A tryptophan sits among the leucines and valines of our site, offering a binder both a broad ring to lean on and a nitrogen that can donate a hydrogen bond. It belongs to an ANTAR domain-containing protein from Streptomyces.

Here is that target: MESHANELPGAVPEPENHAVDQINELRSKVAQLENAVDSHAVIDQAIGIIVAVGRLTPGQAWDLLREASMSTNIKLRHVAELVVTWGVTGKLAADIREELATRLNGST

And here is our starting binder, a 66-residue miniprotein: SKWAIRMLKVIITLLTLMIKETAKKVKKADEDGDEKEKMILTATKIALEDEVATLKRELAVEEANA

In silico complex, binder last:
């Protein structure tokens, strides 16, 4: 029985304003959630690069990424973005493949 | 320019930490007698060290231009 109808003079004209406010608040929350999802994705991508390049576990890669962030005073997301950008070049992965191939061939 | 310097320092820091972890794994593989794992990890470590050396040269160039 208690309802927003008791505020009809202000509530009815303001339901349109409340709906606009709710939409804007939801848009803000969606943007925040999208940023959080993007941050998790890029951090996971950076972890994968470190795992592959360093032959480390995901837990070790996480610890190193966090330690690099703390040592450089750069936010973890930005460190991850730099790692991913660097990984896209493929330079380090190619260098590791070349060195491994050299050692395997040179060993035999 | 200052952004490039910060970027290089981040990657150098990360690779240096990775080299330290890889060195521990090389030592463990050696102690375990796992010669295949030791060889792979040693190759990984050397590649990381070469990349650090390259990035340090690039950093020096960027710092000279700053």
């Amino acid at each position: 029985m208690e309802s927003h109808a008791n505020e009809l003079p202000g509530a009815v004209p303001e339901p349109e304003n409340h709906a606009v406010d709710q939409i804007n608040e939801l848009r803000s929350k969606v943007a925040q959630l999208e940023n959080a999802v993007d941050s998790h994705a890029v951090i996971d991508q950076a972890i994968g690069i470190i795992v592959a390049v360093g032959r480390l576990t995901p837990g070790q890669a996480w610890d190193l990424l966090r330690e690099a962030s703390m040592s450089t005073n750069i936010k973890l997301r930005h460190v991850a973005e730099l790692v991913v950008t660097w990984g896209v070049t493929g330079k380090l992965a190619a260098d590791i493949r070349e060195e491994l191939a050299t050692r395997l061939n040179g060993s035999t | 320019s200052k952004w490039a310097i910060r970027m290089l320092k981040v990657i150098i820091t990360l690779l240096t930490l990775m080299i330290k972890e890889t060195a521990k794994k090389v030592k463990k593989a050696d102690e375990d007698g796992d010669e295949k794992e030791k060889m792979i990890l040693t190759a990984t470590k050397i590649a990381l060290e070469d990349e650090v050396a390259t990035l340090k040269r690039e950093l020096a160039v960027e710092e000279a231009n700053a």

Every structure and outcome here is computed rather than measured, with rankings reflecting how a predictive model rates the interface.

The binder's first helix lies against that tryptophan, Trp86, and a nonpolar target surface that includes Ile50, Leu64, Val79 and Leu82. Its second helix reaches the target's Arg55, Glu99 and Arg103. Each step edits the best design so far, and we keep its edits only if the variant ranks higher.

We begin with I40E, and the ranking stays about level. On the second helix, the binder's Ile40 rests against the target's Arg55, and glutamate turns that contact into a salt bridge. The charges match, but the cost of taking them out of water may cancel the benefit.

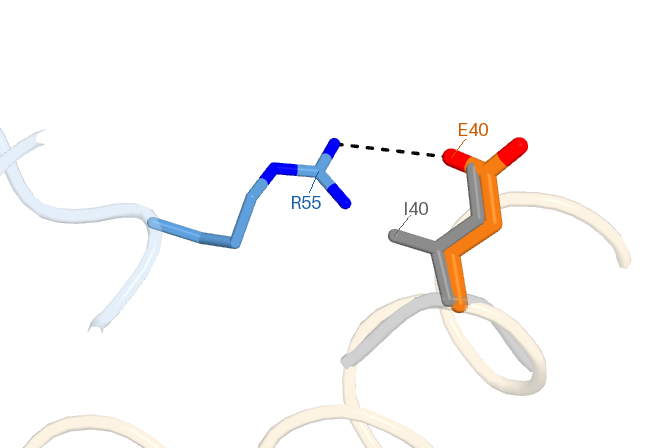
I40E beside the target's Arg55, with the old binder laid onto the new pose, the old side chain gray, the new one orange and the target's residue blue. In every panel, a dashed line is a polar contact in that particular model; a bond that most other predictions lack is treated as absent in the text.

Next comes V10M + L15F, which ranks lower. In the first helix, Val10 nestles among the target's Thr72, Ile74, Val79 and Leu82, while Leu15 meets its Trp86. With both enlarged, the binder cannot be placed reliably. Crowding is plausible, though we cannot say which edit is responsible.

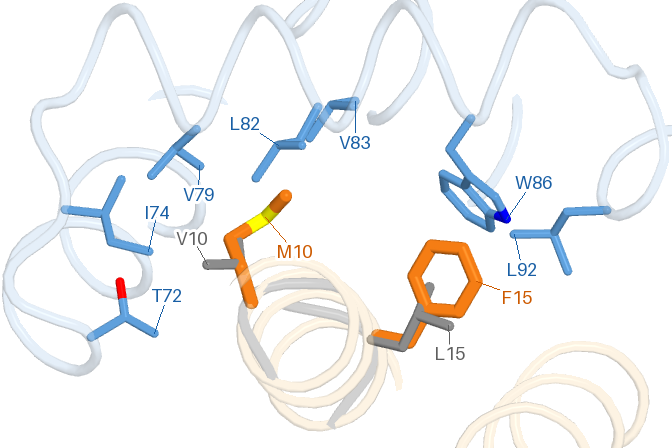
V10M + L15F laid onto the earlier pose, near target residues including Thr72, Val79 and Trp86.

With M7E + L17E, the ranking hardly moves. On the first helix, Glu7 touches the target's Leu82 as methionine did. Leu17 lay against the target's Glu67 and Ala68, whereas Glu17 meets Leu64 and brings its negative charge near Glu67. Neighboring contacts come and go, perhaps offsetting one another.

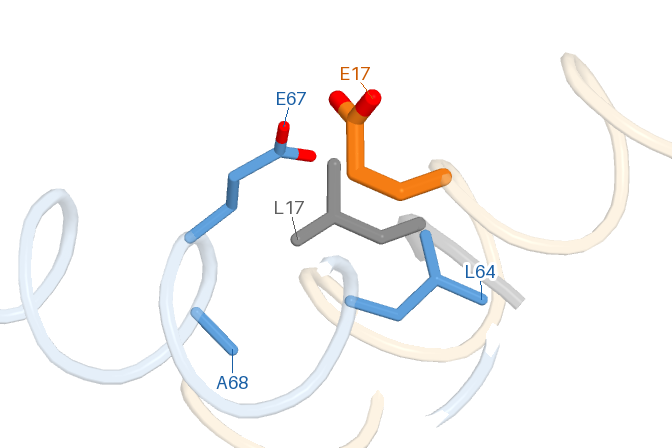
L17E with the target's Leu64, Glu67 and Ala68.

Now L14K, which ranks far lower. The binder's Leu14 sits midway along the first helix, against the target's Ile50, Leu64 and Ala68. The lysine variant has no dependable pose, probably because this oily patch offers nothing to compensate for burying a charge.

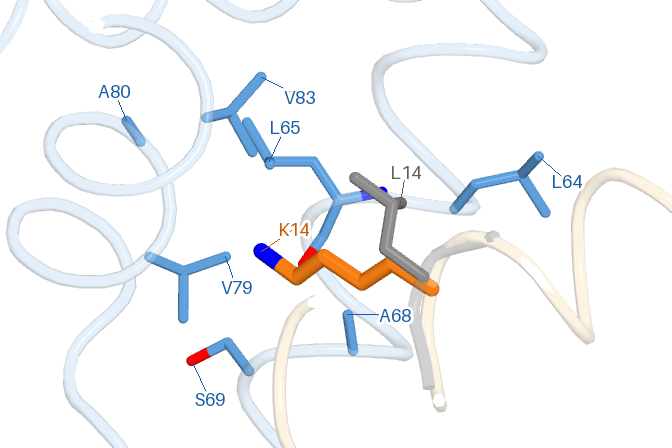
L14K laid onto the earlier pose, among target residues including Leu64, Ala68 and Val83.

I46Q leaves the ranking about where it was. Ile46, on the binder's second helix, leans on the target's Arg103, and glutamine finds no lasting partner. That suggests the original nonpolar contact contributes little.

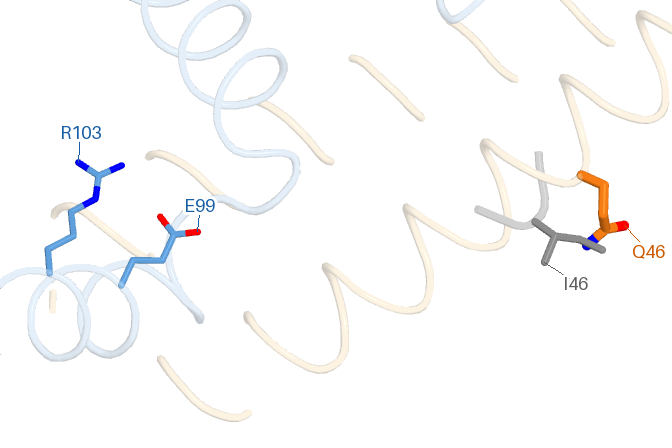
I46Q near the target's Glu99 and Arg103.

The pair I40K + I46E also comes out about even. The binder shifts its pose, with Lys40 only grazing the target's Arg55 and Glu46 losing isoleucine's contact with its Arg103. Notice that an acid placed near an arginine does not necessarily pair with it.

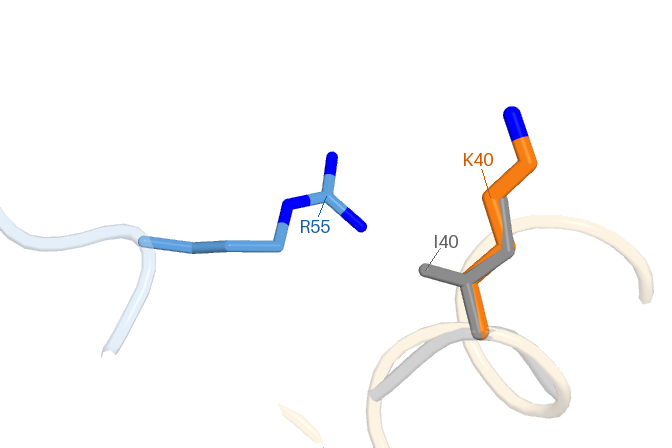
I40K beside the target's Arg55, with the old binder laid onto the new pose.

Then we have M7F + I46D, and it ranks far higher. Where the binder's Met7 touched only the target's Leu82, Phe7 spreads across Leu82, Thr85 and Trp86, a surface that plausibly suits a flat, rigid ring. On the other helix, Asp46 forms a salt bridge with the target's Arg103, despite the like charge of Glu99 nearby. This step alone cannot divide the credit, and we carry both edits forward.

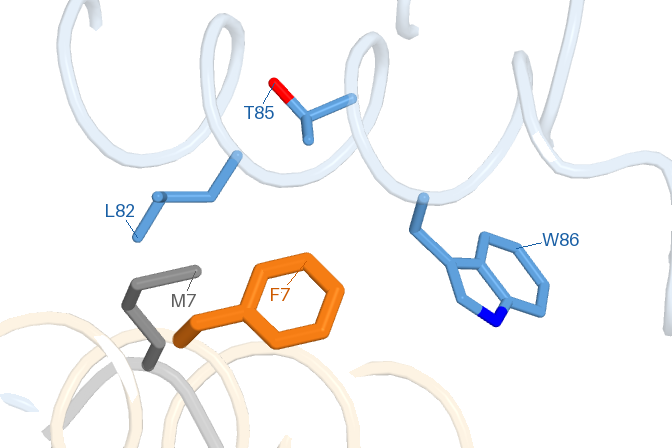
M7F against the target's Leu82, Thr85 and Trp86.

On that new background, T22L makes no real difference. Threonine and leucine alike only brush the target's Gly54 from the first helix, so the added nonpolar surface seems to have little to cover. We keep Thr22.

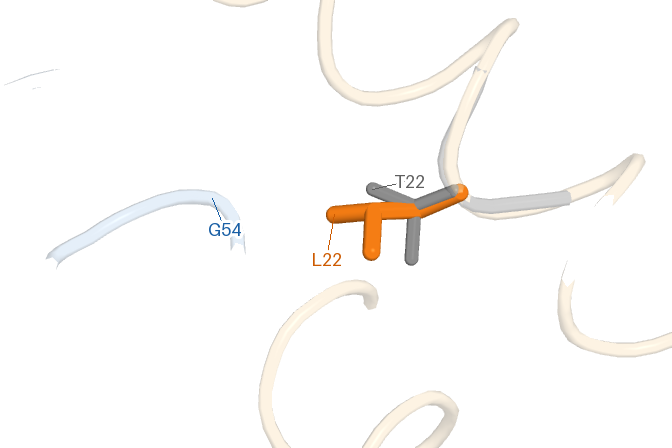
T22L near the target's Gly54, with the old binder laid onto the new pose.

F7M + I40R ranks far lower. The binder's Met7 retains the target's Leu82 but gives up Thr85 and Trp86, while Arg40 sets a positive charge against the target's Arg55. The second helix also loses touch with the target's Leu100 and Leu104. Both reduced packing and repulsion could contribute.

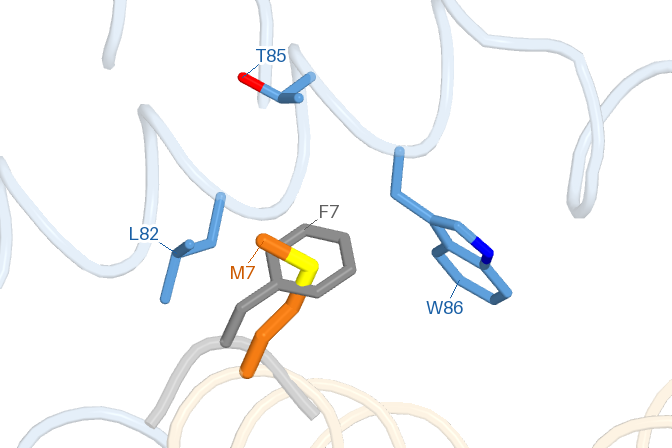
F7M with the target's Leu82, Thr85 and Trp86.

Take F7M + A43T instead, and the design again ranks far lower. Met7 retreats to the target's Leu82 as before. On the second helix, Ala43 fitted against the target's Leu100 and Arg103, but Thr43 holds no stable contact. Suspicion falls on the shared edit, F7M, although neither step isolates it.

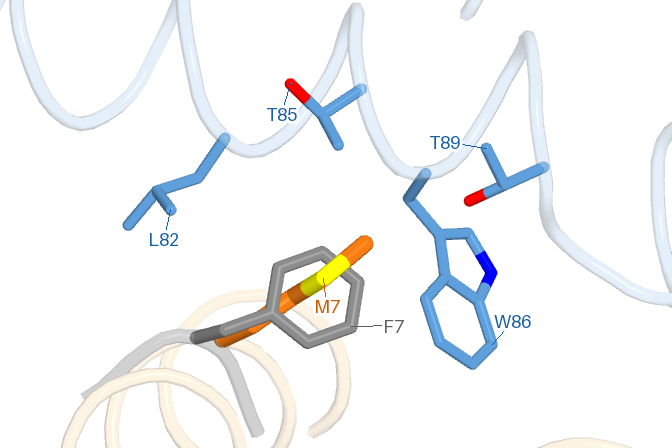
F7M with the target's Leu82, Thr85, Trp86 and Thr89.

Our next step, I11M + K25L, ranks lower. Both edits lie in the first helix, where Met11 keeps isoleucine's target partners, Val83 and Trp86. Lys25 made hydrogen bonds to the target's Gln60 and the backbone of Arg55, which a leucine side chain cannot do, and Leu25 merely skims that loop. The binder's Trp3 and Phe7 also leave the target's Thr85, so the cost could arise at either end of the helix.

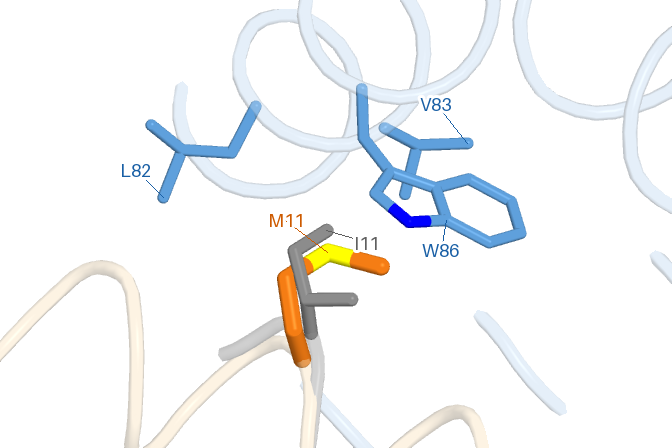
I11M beside the target's Leu82, Val83 and Trp86.

What about F7H? It ranks lower. The binder's His7 keeps the target's Leu82 and gains a hydrogen bond to His78, but loses Thr85 and Trp86, and the binder's Trp3 comes away from Leu82 and Thr85. Apparently a smaller, polar ring does not replace phenylalanine's broad contact, even with a hydrogen bond added.

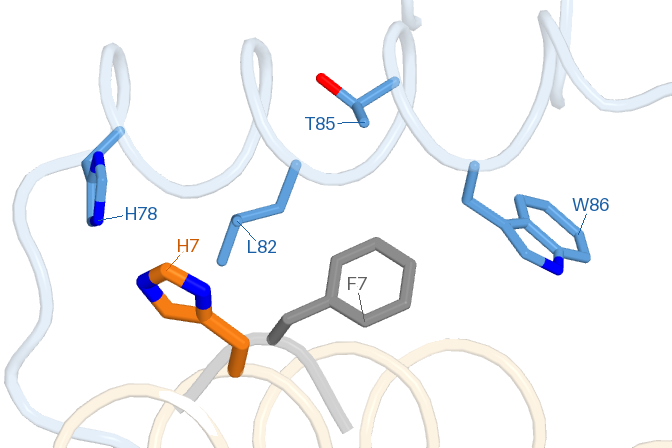
F7H among the target's His78, Leu82, Thr85 and Trp86.

With V10Y + T42Y, the design ranks far lower. The binder's Val10 was tucked against the target's Thr72, Val79 and Leu82, while Thr42, on the second helix, scarcely reached its Arg103. The variant's pose is too uncertain to read. Tyrosine may be too large for valine's space, but the edits are not tested apart.

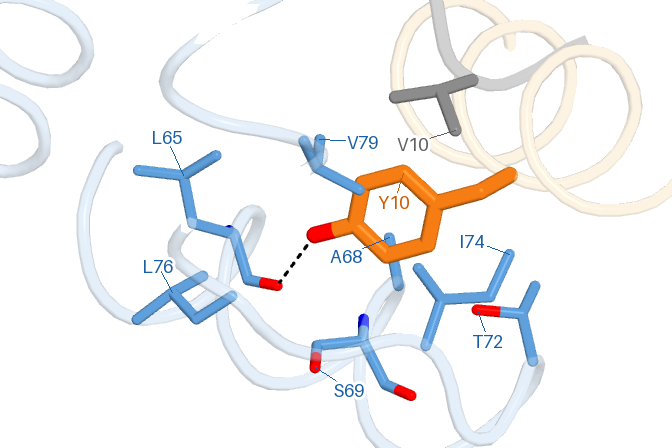
V10Y with target residues including Ala68, Thr72, Ile74 and Val79.

We move to R6T + T22L, which ranks higher. On the first helix, Arg6 lay against the target's Ile74, and the shorter Thr6 only lightly touches Ile74 and Leu82. Leu22 again just brushes the target's Gly54. Since T22L alone changed little, the gain points to R6T or to the combination, though the contacts do not explain it. Both edits join the best design so far.

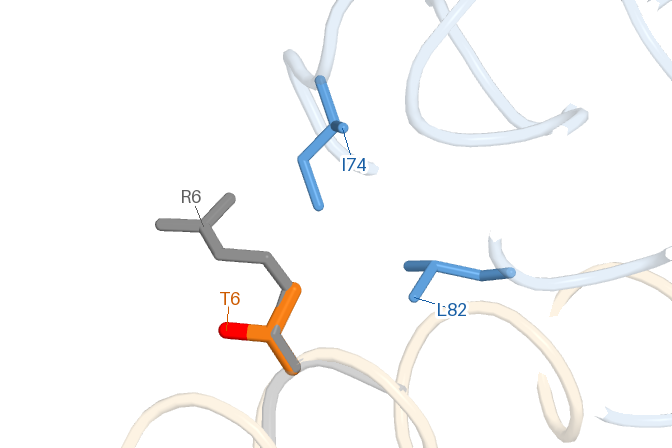
R6T near the target's Ile74 and Leu82, with the old binder laid onto the new pose.

L14W + E51M comes out far lower. The binder's Leu14 was enclosed by the target's Ile50, Leu64, Ala68 and Val83, and Glu51, on the second helix, accepted a hydrogen bond from its Trp86. No trustworthy pose emerges afterward. Tryptophan may overfill the pocket, methionine may forfeit the hydrogen bond, or both.

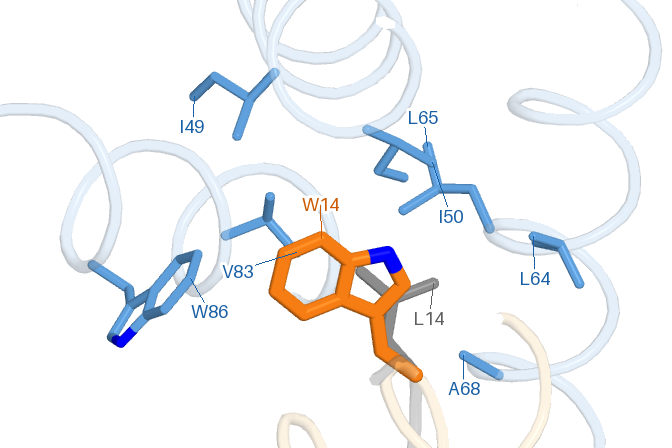
L14W among target residues including Ile50, Leu64, Ala68 and Val83.

Now consider L41T, which ranks higher. Leu41, on the binder's second helix, made only glancing contact with the target's Arg55, whereas threonine forms a hydrogen bond to it. A small polar side chain probably suits this charged loop better. Elsewhere, the binder's Met39 regains the target's Leu104, while Lys25 leaves the target's Leu56 and Gln60 and sits near the like charge of Arg55. We carry Thr41 forward.

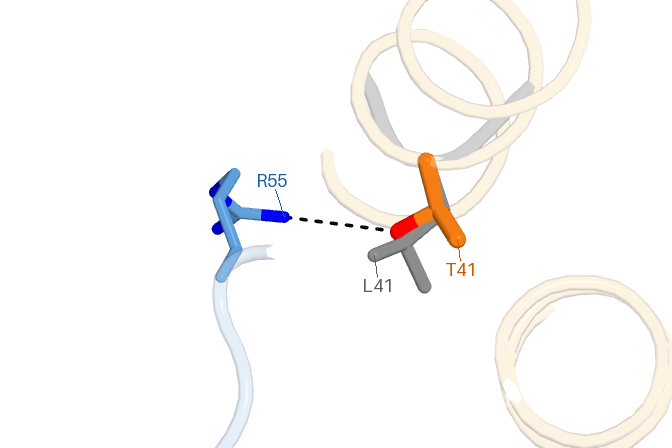
L41T beside the target's Arg55, with the old binder laid onto the new pose.

F7M, this time by itself, ranks lower. Here the binder's Met7 still reaches the target's Leu82, Thr85 and Trp86, yet the second helix loses contact with Ile96, Leu100 and Leu104. This isolates a preference for phenylalanine. Perhaps the rigid ring seats the whole binder more steadily than a flexible chain touching the same residues.

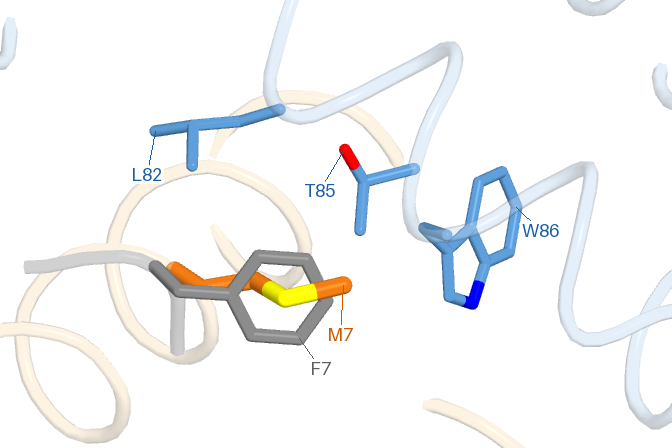
F7M against the target's Leu82, Thr85 and Trp86.

After A43T + R57K, the ranking is essentially unchanged, so neither edit stays. The binder's Thr43 now keeps alanine's contacts with the target's Leu100 and Arg103, touches Glu99 and hydrogen bonds to Arg103. Farther along that helix, neither arginine nor lysine at position 57 engages the target steadily. Extra contacts need not lift a ranking.

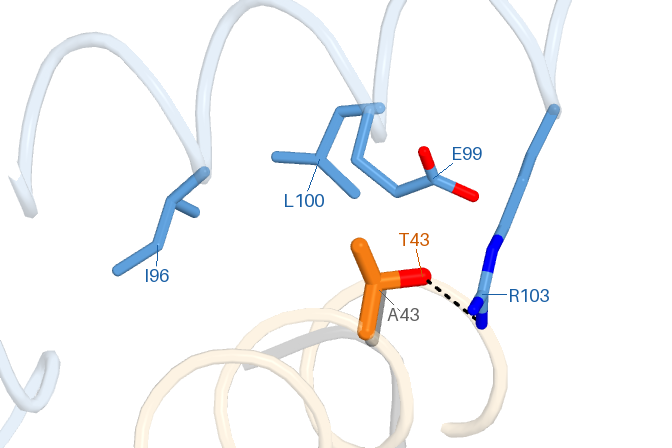
A43T with the target's Ile96, Glu99, Leu100 and Arg103.

V10Y + M39Q ranks far lower. Beforehand, the binder's Val10 sat against the target's Thr72, Val79 and Leu82, and Met39, on the second helix, lay along its Arg103, Leu104 and Ser107. The variant cannot be positioned with confidence. Every enlargement of Val10 has had this effect, which suggests a tight space, although each came with another edit.

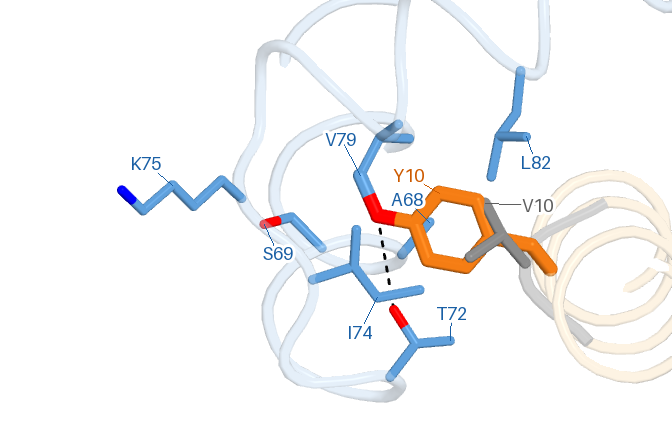
V10Y with target residues including Thr72, Ile74, Val79 and Leu82.

The best design overall, then, carries R6T + M7F + T22L + L41T + I46D. It ranks far higher than the start, and its interface is predicted with confidence.

Here is its sequence: SKWAITFLKVIITLLTLMIKELAKKVKKADEDGDEKEKMITTATKDALEDEVATLKRELAVEEANA

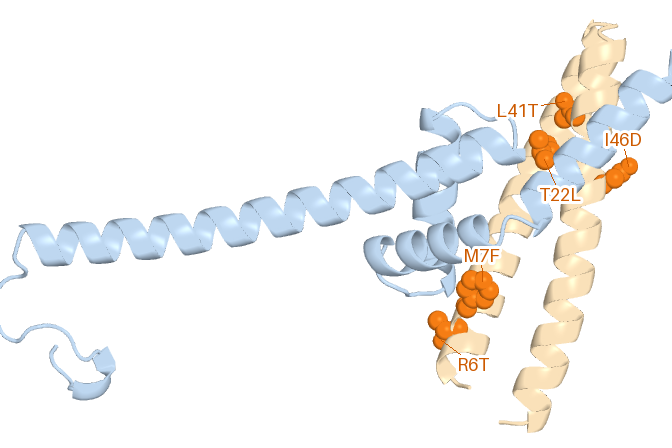
The whole final complex, with the target pale blue, the binder pale orange and the side chains that differ from the start as orange spheres.

So what does this target want from a binder? The predictions favor a first helix with a closely fitted nonpolar face. Phenylalanine at binder position 7, lying across the target's Leu82, Thr85 and Trp86, outranks both methionine and histidine. The compact Val10 and the aliphatic Leu14 appear worth preserving, with Ile11, Leu15 and Met18 continuing that face.

Around it, the predictions favor well-placed polar groups, most clearly threonine at binder position 41, hydrogen bonded to the target's Arg55. The best design also pairs Asp46 with the target's Arg103, Glu51 with its Trp86 and Lys25 with its loop backbone, and has Thr6 at the edge, though none of these is tested alone.

Avoid a lysine at binder position 14, and be wary of extra bulk at positions 10 and 14, remembering that the evidence on size comes from paired edits. And do not count on charge matching by itself: a salt bridge from position 40 to the target's Arg55 brings no predicted gain in binding.